Q: The target is ribosomal protein S18-alanine N-acetyltransferase from Actinomyces, possibly one domain of it, and the binder is a 77-residue miniprotein.

Target: MPTLRLRAMRKADLSWVAQAERQLFSAEAWSPQLLASELDAMESLDDRFYVVAEVDATMAGYAGVWLGDSADVLTIATLPHFRRQGVGRALLNALLDAAAERECEAVLLEVRASNDGAIALYKGAGFKAIAKRRAYYTHPREDAVVMRKKLAAGLFSKSRVP

Starting design: GTRYIKVVVEPADDPNKYRVTVYARDEDDGGGVEERVLKTKRMKKKNVADNTLYAMGHQYARLLNEPLDIELEYRDQ

Backbone model:
């Protein structure tokens, strides 16, 4: 059976990640320079985390999360060859683990209202829709669904409970 | 259409944090510019720096499917 492994993204991954970005996002791909600056920031700051997924030592996907009071999912990308093999769920779980380790109160994301597949993935991971942002996206114009998963730190660590 | 991203930093309720708001600056029919909030979050002051704010701006520009310039603005209140 294929072995799926998650690990922190490293600078040695940048050429592959940049190539995957171009394949998946075309003109909207993050530049290699942006990716490098993000990895420098991850090493020196405590507010973001990037992860890579490998299947049998082959790079299969990557993800990133912003870590504040609540965490914000930045990206979860699975290469087409590796879809429907649990890679997307494993990447999401790695981000949730990072957020829990940093004692974030919740994890949040925005998703196009029409993206039923992503919404189903997030619901299966315990996210709930909490709001709609009208006309949030462009090209095409579309509402966002804001989804949130509350973490243990957010459930019981309230200093301001009346 | 959207003309640029603006990332605004201002004091938050928590004295150890800033409120950081990412705006899309849209052009209206008359050539004026309107603001649309893409994200608001609180950040530890020690983690706020120009390169982090630019990276945030670029991440949200991708959500809009446009290569947009990023402007930063610090407000003291």
């Amino acid at each position: 059976m294929p072995t799926l492994r998650l690990r922190a993204m490293r600078k040695a991954d940048l050429s592959w990640v940049a190539q995957a970005e171009r394949q998946l996002f075309s003109a909207e791909a993050w530049s290699p320079q942006l990716l490098a600056s993000e990895l420098d920031a991850m090493e020196s700051l405590d507010d973001r985390f990037y992860v890579v997924a490998e299947v049998d030592a082959t790079m299969a996907g990557y993800a990133g999360v912003w870590l504040g009071d609540s965490a914000d999912v930045l990206t979860i990308a699975t290469l087409p060859h590796f879809r429907r093999q649990g890679v997307g769920r494993a990447l999401l779980n790695a981000l949730l683990d990072a957020a829990a380790e940093r004692e974030c109160e919740a994890v949040l994301l925005e998703v196009r209202a029409s993206n039923d597949g992503a919404i189903a993935l997030y619901k299966g991971a315990g996210f709930k829709a909490i709001a709609k942002r009208r006309a949030y996206y462009t090209h095409p114009r579309e509402d966002a669904v804001v989804m949130r998963k509350k973490l243990a730190a957010g459930l019981f660590s309230k200093s301001r409970v009346p | 259409g959207t003309r640029y991203i603006k990332v605004v930093v201002e004091p938050a309720d928590d004295p150890n944090k800033y409120r950081v708001t990412v705006y899309a600056r849209d052009e209206d029919d008359g050539g004026g510019v309107e603001e649309r909030v893409l994200k608001t979050k609180r950040m530890k002051k020690k983690n706020v720096a120009d390169n982090t704010l630019y990276a945030m701006g670029h991440q949200y520009a991708r959500l809009l499917n446009e290569p947009l310039d990023i402007e930063l603005e610090y407000r003291d209140q």

How does the binder sit?

A: Every structure and binding outcome here is computed rather than measured. The binder's third strand makes backbone hydrogen bonds to target Arg133 and Tyr136, while its lysines pair with target Asp72 and Glu110. Its helix lies across target Trp30, Leu34 and Leu74, ending beside the loop around His139.

Q: The first trial changes binder Lys17 to Leu. What happens without its salt bridge to target Asp69?

A: Computed binding holds level, so the starting design remains the current lead. Leucine finds no steady partner, and binder Met43 loses contact with target Trp66. The bridge appears dispensable.

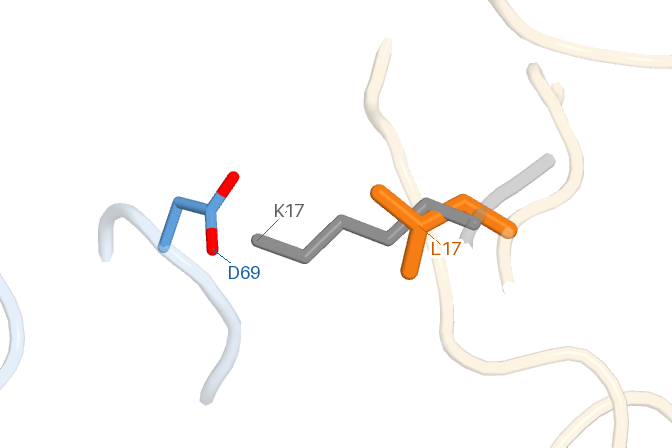
Lys17 to Leu near target Asp69, with the old side chain gray, the new one orange and target residues blue. These views use one predicted model apiece and draw its polar contacts as dashes; the text counts only contacts that most of the models share.

Q: And binder Lys17 to Arg, at that same bridge?

A: The prediction is again about even, and the mutation is not kept. Arginine preserves the pairing with target Asp69 to no evident advantage.

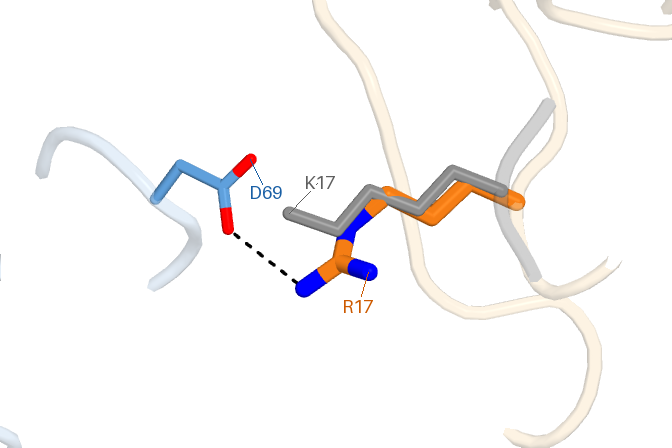
Lys17 to Arg beside target Asp69.

Q: Binder Leu63, in the helix, rests against target Tyr137. What about Leu63 to Asp?

A: It comes out ahead in the prediction and becomes the current lead. Aspartate still touches Tyr137 but sits near the like charge of target Glu110, so the contacts do not explain the gain.

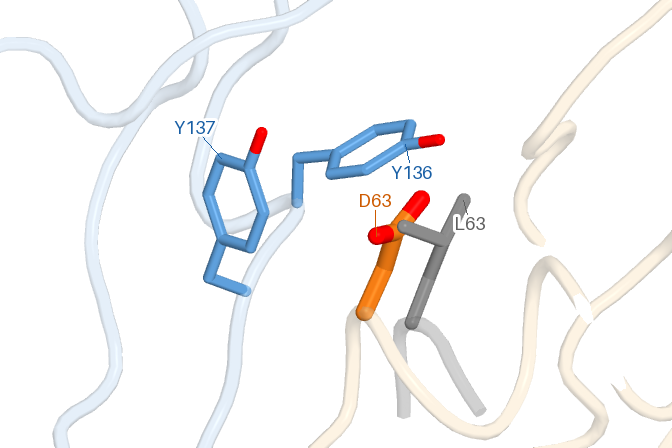
Leu63 to Asp with target Tyr136 and Tyr137.

Q: How does binder Asn47 to His fare, in a loop touching target Leu45 and Asp47?

A: Computed binding goes down. Histidine keeps both contacts and hydrogen-bonds to target Asp46, but binder Arg42 loses a salt bridge to target Asp69. The ring may shift the loop, though the cause is unclear.

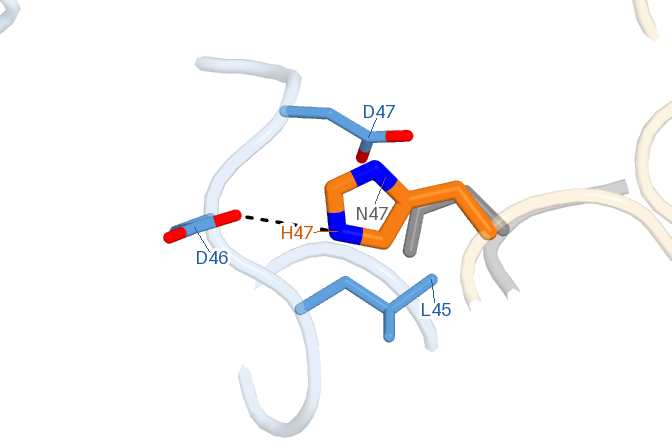
Asn47 to His among target Leu45, Asp46 and Asp47.

Q: One trial combines binder Lys41 to Pro, Gln59 to Phe and Asp63 to Lys. On the target, Lys41 touches Trp66 and pairs with Asp72, Gln59 meets Trp30 and Leu74, and Asp63 meets Tyr137. The result?

A: It falls far behind in the prediction, with no reliable placement of the binder. Proline cannot form the salt bridge and tends to disrupt strands, making it a suspect, but no mutation is isolated.

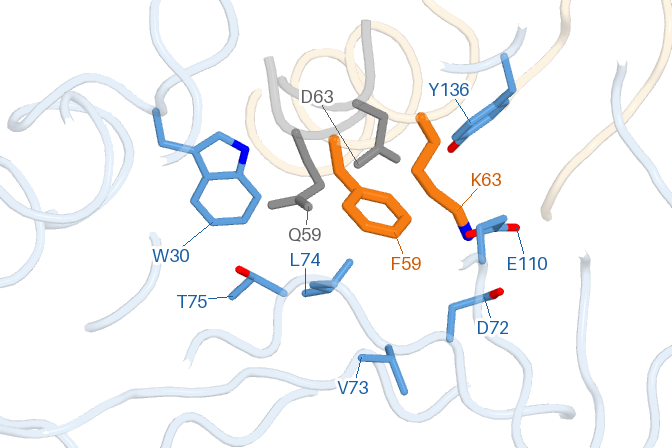
Gln59 to Phe and Asp63 to Lys, with target Trp30, Leu74, Glu110 and Tyr136.

Q: What does binder Gln59 to Phe do alone, against target Trp30 and Leu74?

A: Computed binding barely moves, and the current lead stays. The ring keeps those contacts and also reaches target Leu34, Glu38 and Trp66. Phenylalanine is tolerated, then, although broader contact brings no clear gain.

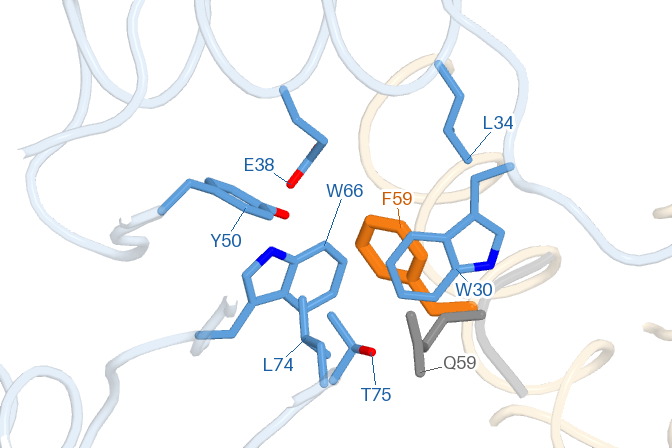
Gln59 to Phe amid target Trp30, Leu34, Glu38, Trp66 and Leu74.

Q: Take binder Lys17 to Glu, Arg42 to Tyr and Glu66 to Gln together. The first two residues pair with target Asp69, while Glu66 touches target His139 and bonds through backbone to Glu28. What follows?

A: Computed binding drops sharply. Gln66 keeps the old contacts, and Glu17 and Tyr42 engage target Arg160, but both bridges to Asp69 vanish and Glu17 puts negative charge beside it. That reversal may contribute, though the mutations cannot be separated.

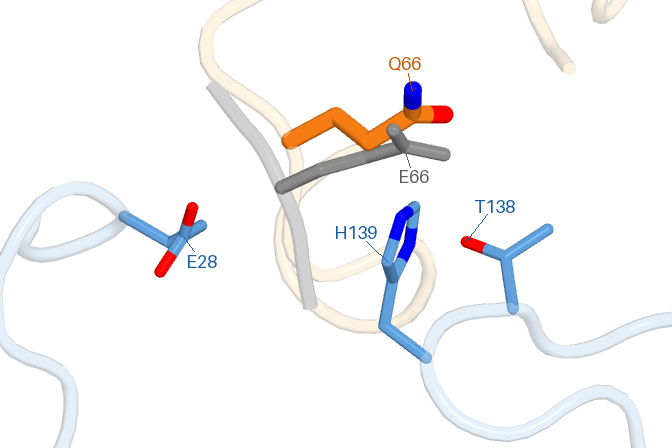
Glu66 to Gln near target Glu28, Thr138 and His139.

Q: Binder Arg62 pairs with target Glu21, touches Phe25 and Glu28, and hydrogen-bonds to Thr75. What about Arg62 to Val?

A: The variant comes out far behind in the prediction, and its position on the target becomes uncertain. Short, uncharged valine probably cannot replace arginine's reach into this acidic patch, and it also suits helices less well.

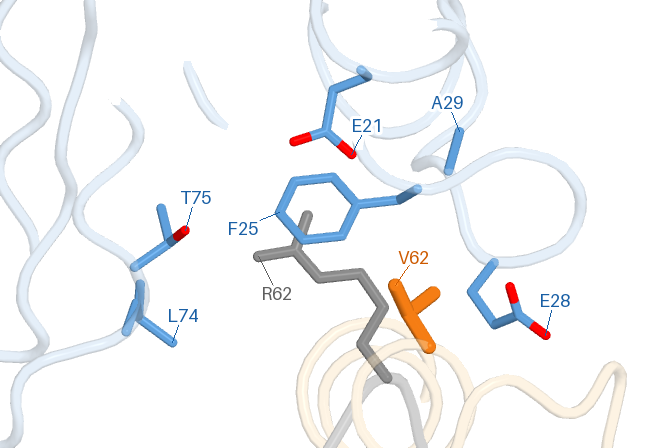
Arg62 to Val, laid onto the earlier design's pose, with target Glu21, Phe25, Glu28 and Thr75.

Q: Now binder Lys41 to Arg, Gln59 to Phe and Asp63 to Gln. The old residues meet target Trp66 and Asp72, Trp30 and Leu74, and Tyr137, respectively. How do they do?

A: Computed binding goes up, and all three enter the current lead. Arg41 keeps lysine's contacts, and Phe59 spreads across the hydrophobic patch. Gln63 hydrogen-bonds to target Tyr136, touches Tyr136 and Tyr137, and bonds backbone to backbone with Thr138. Removing the negative charge near target Glu110 may help, but the credit belongs to the set.

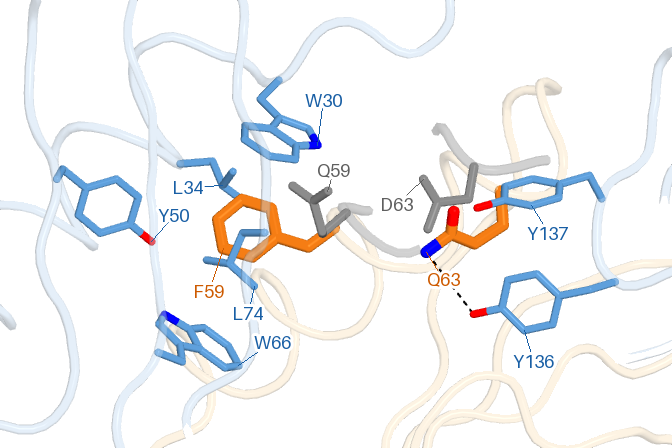
Gln59 to Phe and Asp63 to Gln, with target Trp30, Trp66, Leu74, Tyr136 and Tyr137.

Q: Binder Ala61 has no steady target contact. What does Ala61 to Lys do?

A: This one comes out ahead in the prediction and is carried forward. Lysine forms a salt bridge with target Glu28, and binder Leu64 gains a backbone hydrogen bond to target His139. The longer, positive side chain likely recruits an acid that alanine cannot reach.

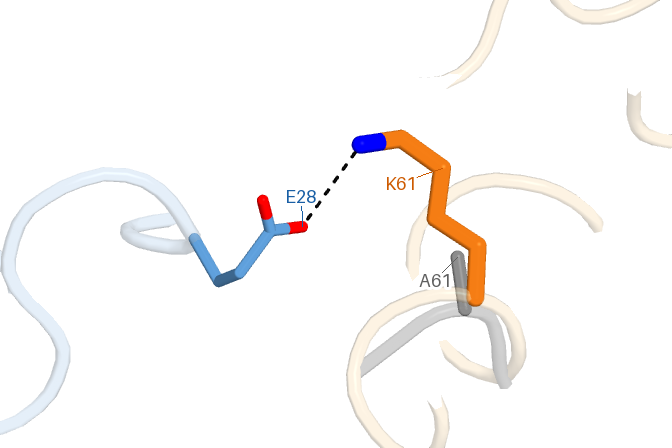
Ala61 to Lys beside target Glu28.

Q: And binder Arg62 to Met? The arginine now pairs with target Glu21, touches Phe25 and Trp30, and bonds to the Glu28 backbone.

A: Down goes computed binding. Methionine lies against target Glu28, Ala29 and Trp30 but forms no salt bridge, and binder Lys44 and Gln63 lose contacts too. Together with valine, this suggests that the position needs charge as well as length.

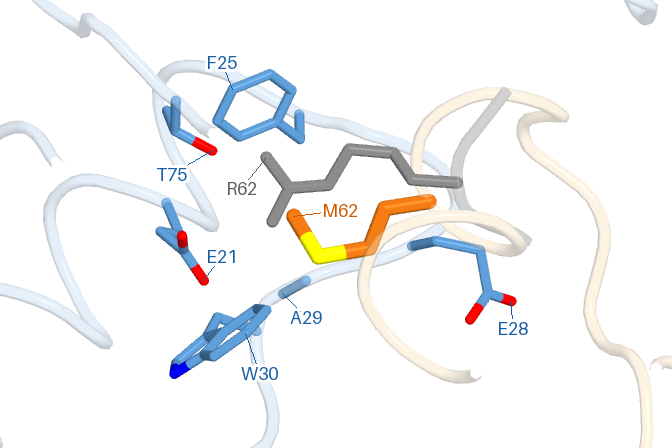
Arg62 to Met with target Glu21, Phe25, Glu28, Ala29 and Trp30.

Q: Binder Arg42 now only grazes target Asp69. What about Arg42 to His?

A: The prediction is essentially unchanged, so arginine stays. Histidine has no lasting target contact, suggesting that this position contributes little.

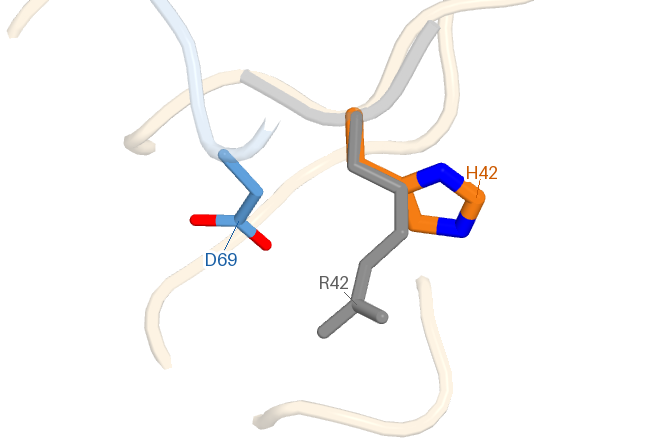
Arg42 to His near target Asp69.

Q: Binder Phe59 sits against target Trp30, Glu38 and Leu74. How does Phe59 to Asn fare?

A: Computed binding goes down steeply. Asparagine retains only Leu74, and binder Arg36 and Gln63 stop resting on target Tyr136. Since glutamine and phenylalanine both reach Trp30 and perform similarly, insufficient reach is a likelier cause than polarity alone.

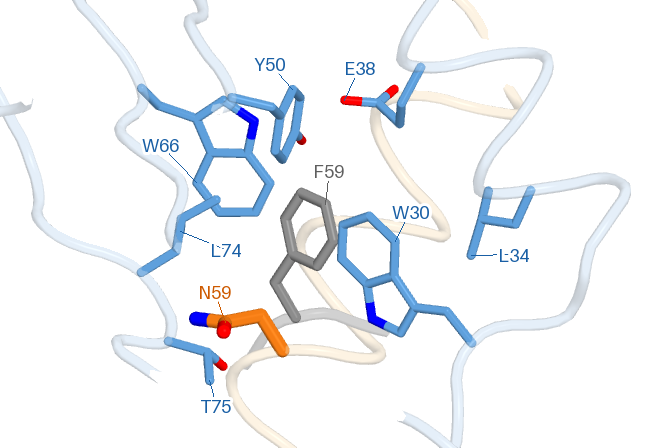
Phe59 to Asn with target Trp30, Glu38 and Leu74.

Q: Binder Leu64 makes backbone hydrogen bonds to target Thr138 and His139. What happens with Leu64 to Tyr?

A: It comes out behind in the prediction. Only the Thr138 bond survives, and binder Lys44 and Arg62 each lose an interaction. The bulky ring may unsettle the end of the helix.

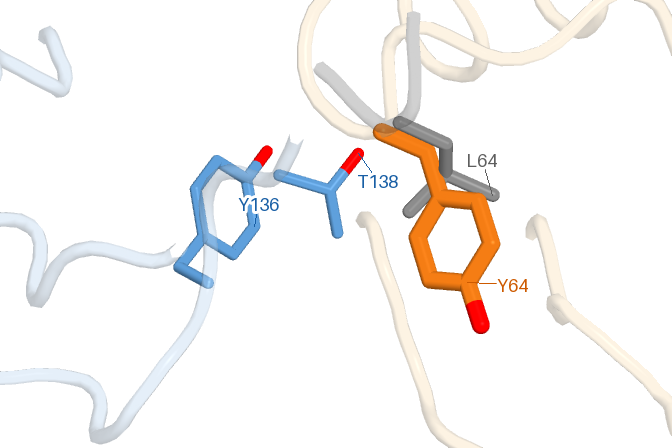
Leu64 to Tyr near target Tyr136 and Thr138.

Q: Consider binder Lys44 to Ile, Ala55 to Lys and Phe59 to Met. On the target, Lys44 pairs with Asp46, Ala55 touches Leu34 and Glu38, and Phe59 meets Trp30, Glu38 and Leu74. The outcome?

A: There is a large fall in computed binding. Ile44 loses the bridge, and Lys55 hydrogen-bonds to target Ser37 but approaches the like charge of target Arg48. Met59 still covers the hydrophobic patch, so the other two look more suspect, although none is isolated.

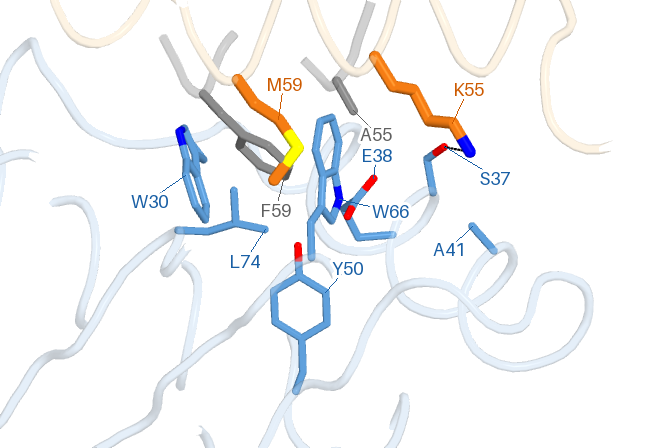
Phe59 to Met and Ala55 to Lys, with target Trp30, Ser37, Glu38, Trp66 and Leu74.

Q: Binder Asn65 touches target His139 and hydrogen-bonds to its backbone. What about Asn65 to Lys?

A: The two are roughly tied in the prediction, and asparagine stays. Lysine keeps those interactions and reaches target Glu28, but nearby target Arg112 may offset any benefit.

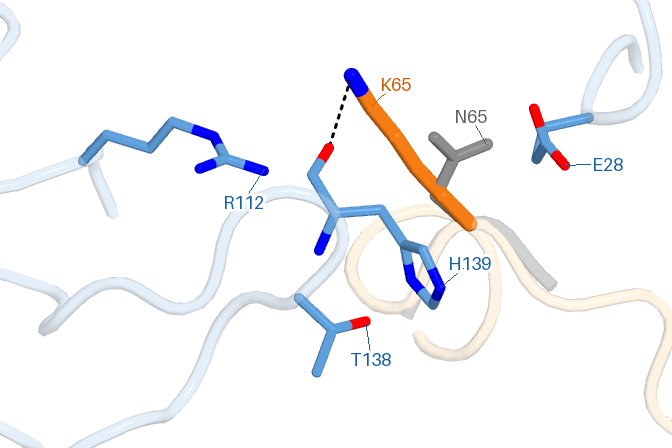
Asn65 to Lys among target Glu28, Arg112, Thr138 and His139.

Q: Binder Tyr60 lightly brushes target Asp72, Leu74, Glu110 and Tyr136. What does Tyr60 to Gln do?

A: It lands far behind in the prediction, even though glutamine hydrogen-bonds to Tyr136. The contacts explain little here; the ring may fill space or support the binder's own fold.

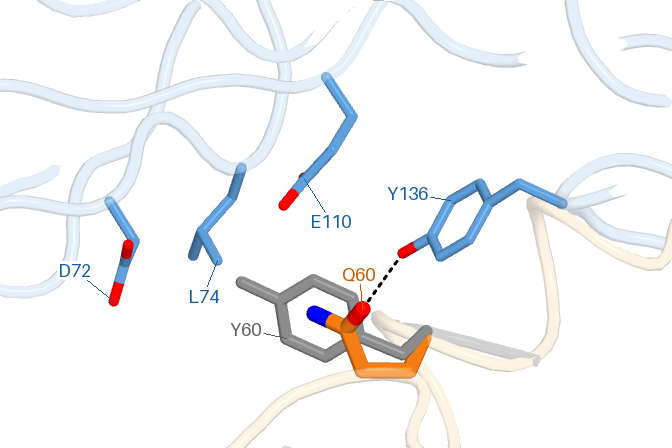
Tyr60 to Gln with target Asp72, Leu74, Glu110 and Tyr136.

Q: And binder Leu64 to Phe, where the backbone bonds to target Thr138 and His139?

A: Computed binding goes down. Both bonds persist, but binder Arg36 loses its contacts with target Tyr136, and binder Glu66 leaves His139. As with tyrosine, an aromatic ring seems to disturb contacts elsewhere.

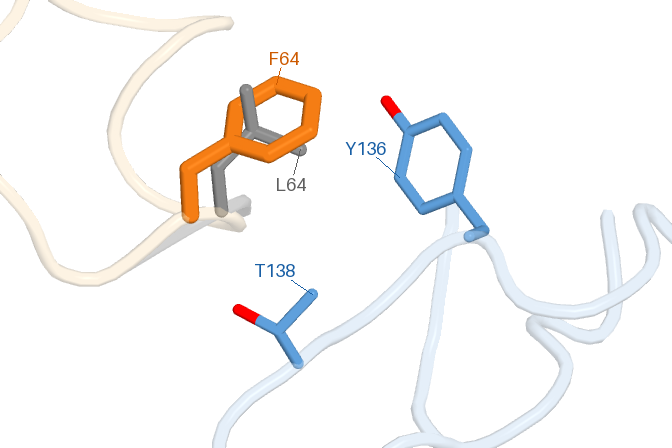
Leu64 to Phe near target Tyr136 and Thr138.

Q: What about binder Tyr60 to Glu, replacing those light contacts with target Asp72, Leu74, Glu110 and Tyr136?

A: Glutamate comes out behind in the prediction. It also hydrogen-bonds to Tyr136, while binder Arg62 and Gln63 lose bonds to the target backbone. Glutamine does worse without any charge, so the missing ring is a likelier explanation than repulsion.

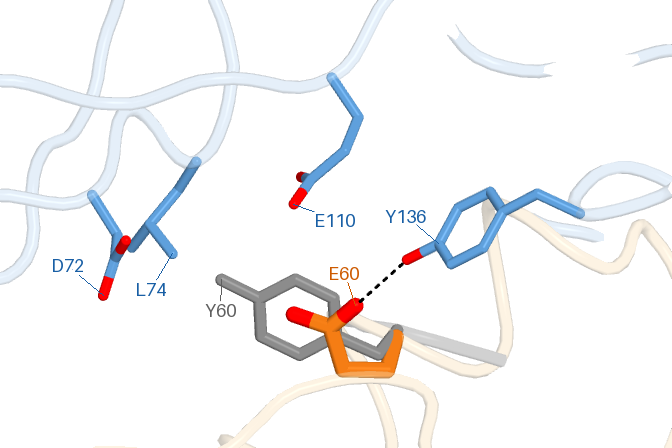
Tyr60 to Glu with target Asp72, Leu74, Glu110 and Tyr136.

Q: Which design is best overall?

A: The one carrying Lys41 to Arg, Gln59 to Phe, Ala61 to Lys and Leu63 to Gln. It comes out far ahead of the start in the prediction, with a confidently modelled interface.

Final design: GTRYIKVVVEPADDPNKYRVTVYARDEDDGGGVEERVLKTRRMKKKNVADNTLYAMGHFYKRQLNEPLDIELEYRDQ

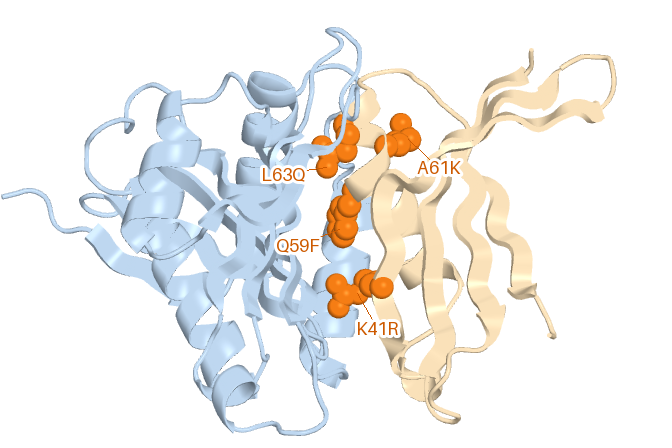
The whole final complex, with the target pale blue, the binder pale orange and side chains that differ from the start as orange spheres.

Q: So what does this target want from a binder?

A: The predictions favor positive side chains facing its acids: binder Arg62 at target Glu21, and binder Lys61 at target Glu28. The best design also keeps binder Lys39 and Arg41 at target Asp72, and the backbone bonds of binder residues 36 to 38. Binder position 59 needs enough reach to meet target Trp30, position 60 prefers its tyrosine, and position 63 does well with a polar residue beside target Tyr136 and Tyr137. Binder positions 17, 42 and 65 tolerate the single mutations tried.

The predictions disfavor uncharged replacements at binder position 62, asparagine at 59, glutamine or glutamate at 60, aromatic rings at 64 and histidine at 47. Proline at 41, glutamate at 17, isoleucine at 44 and lysine at 55 also warrant caution, though they appear only in combinations.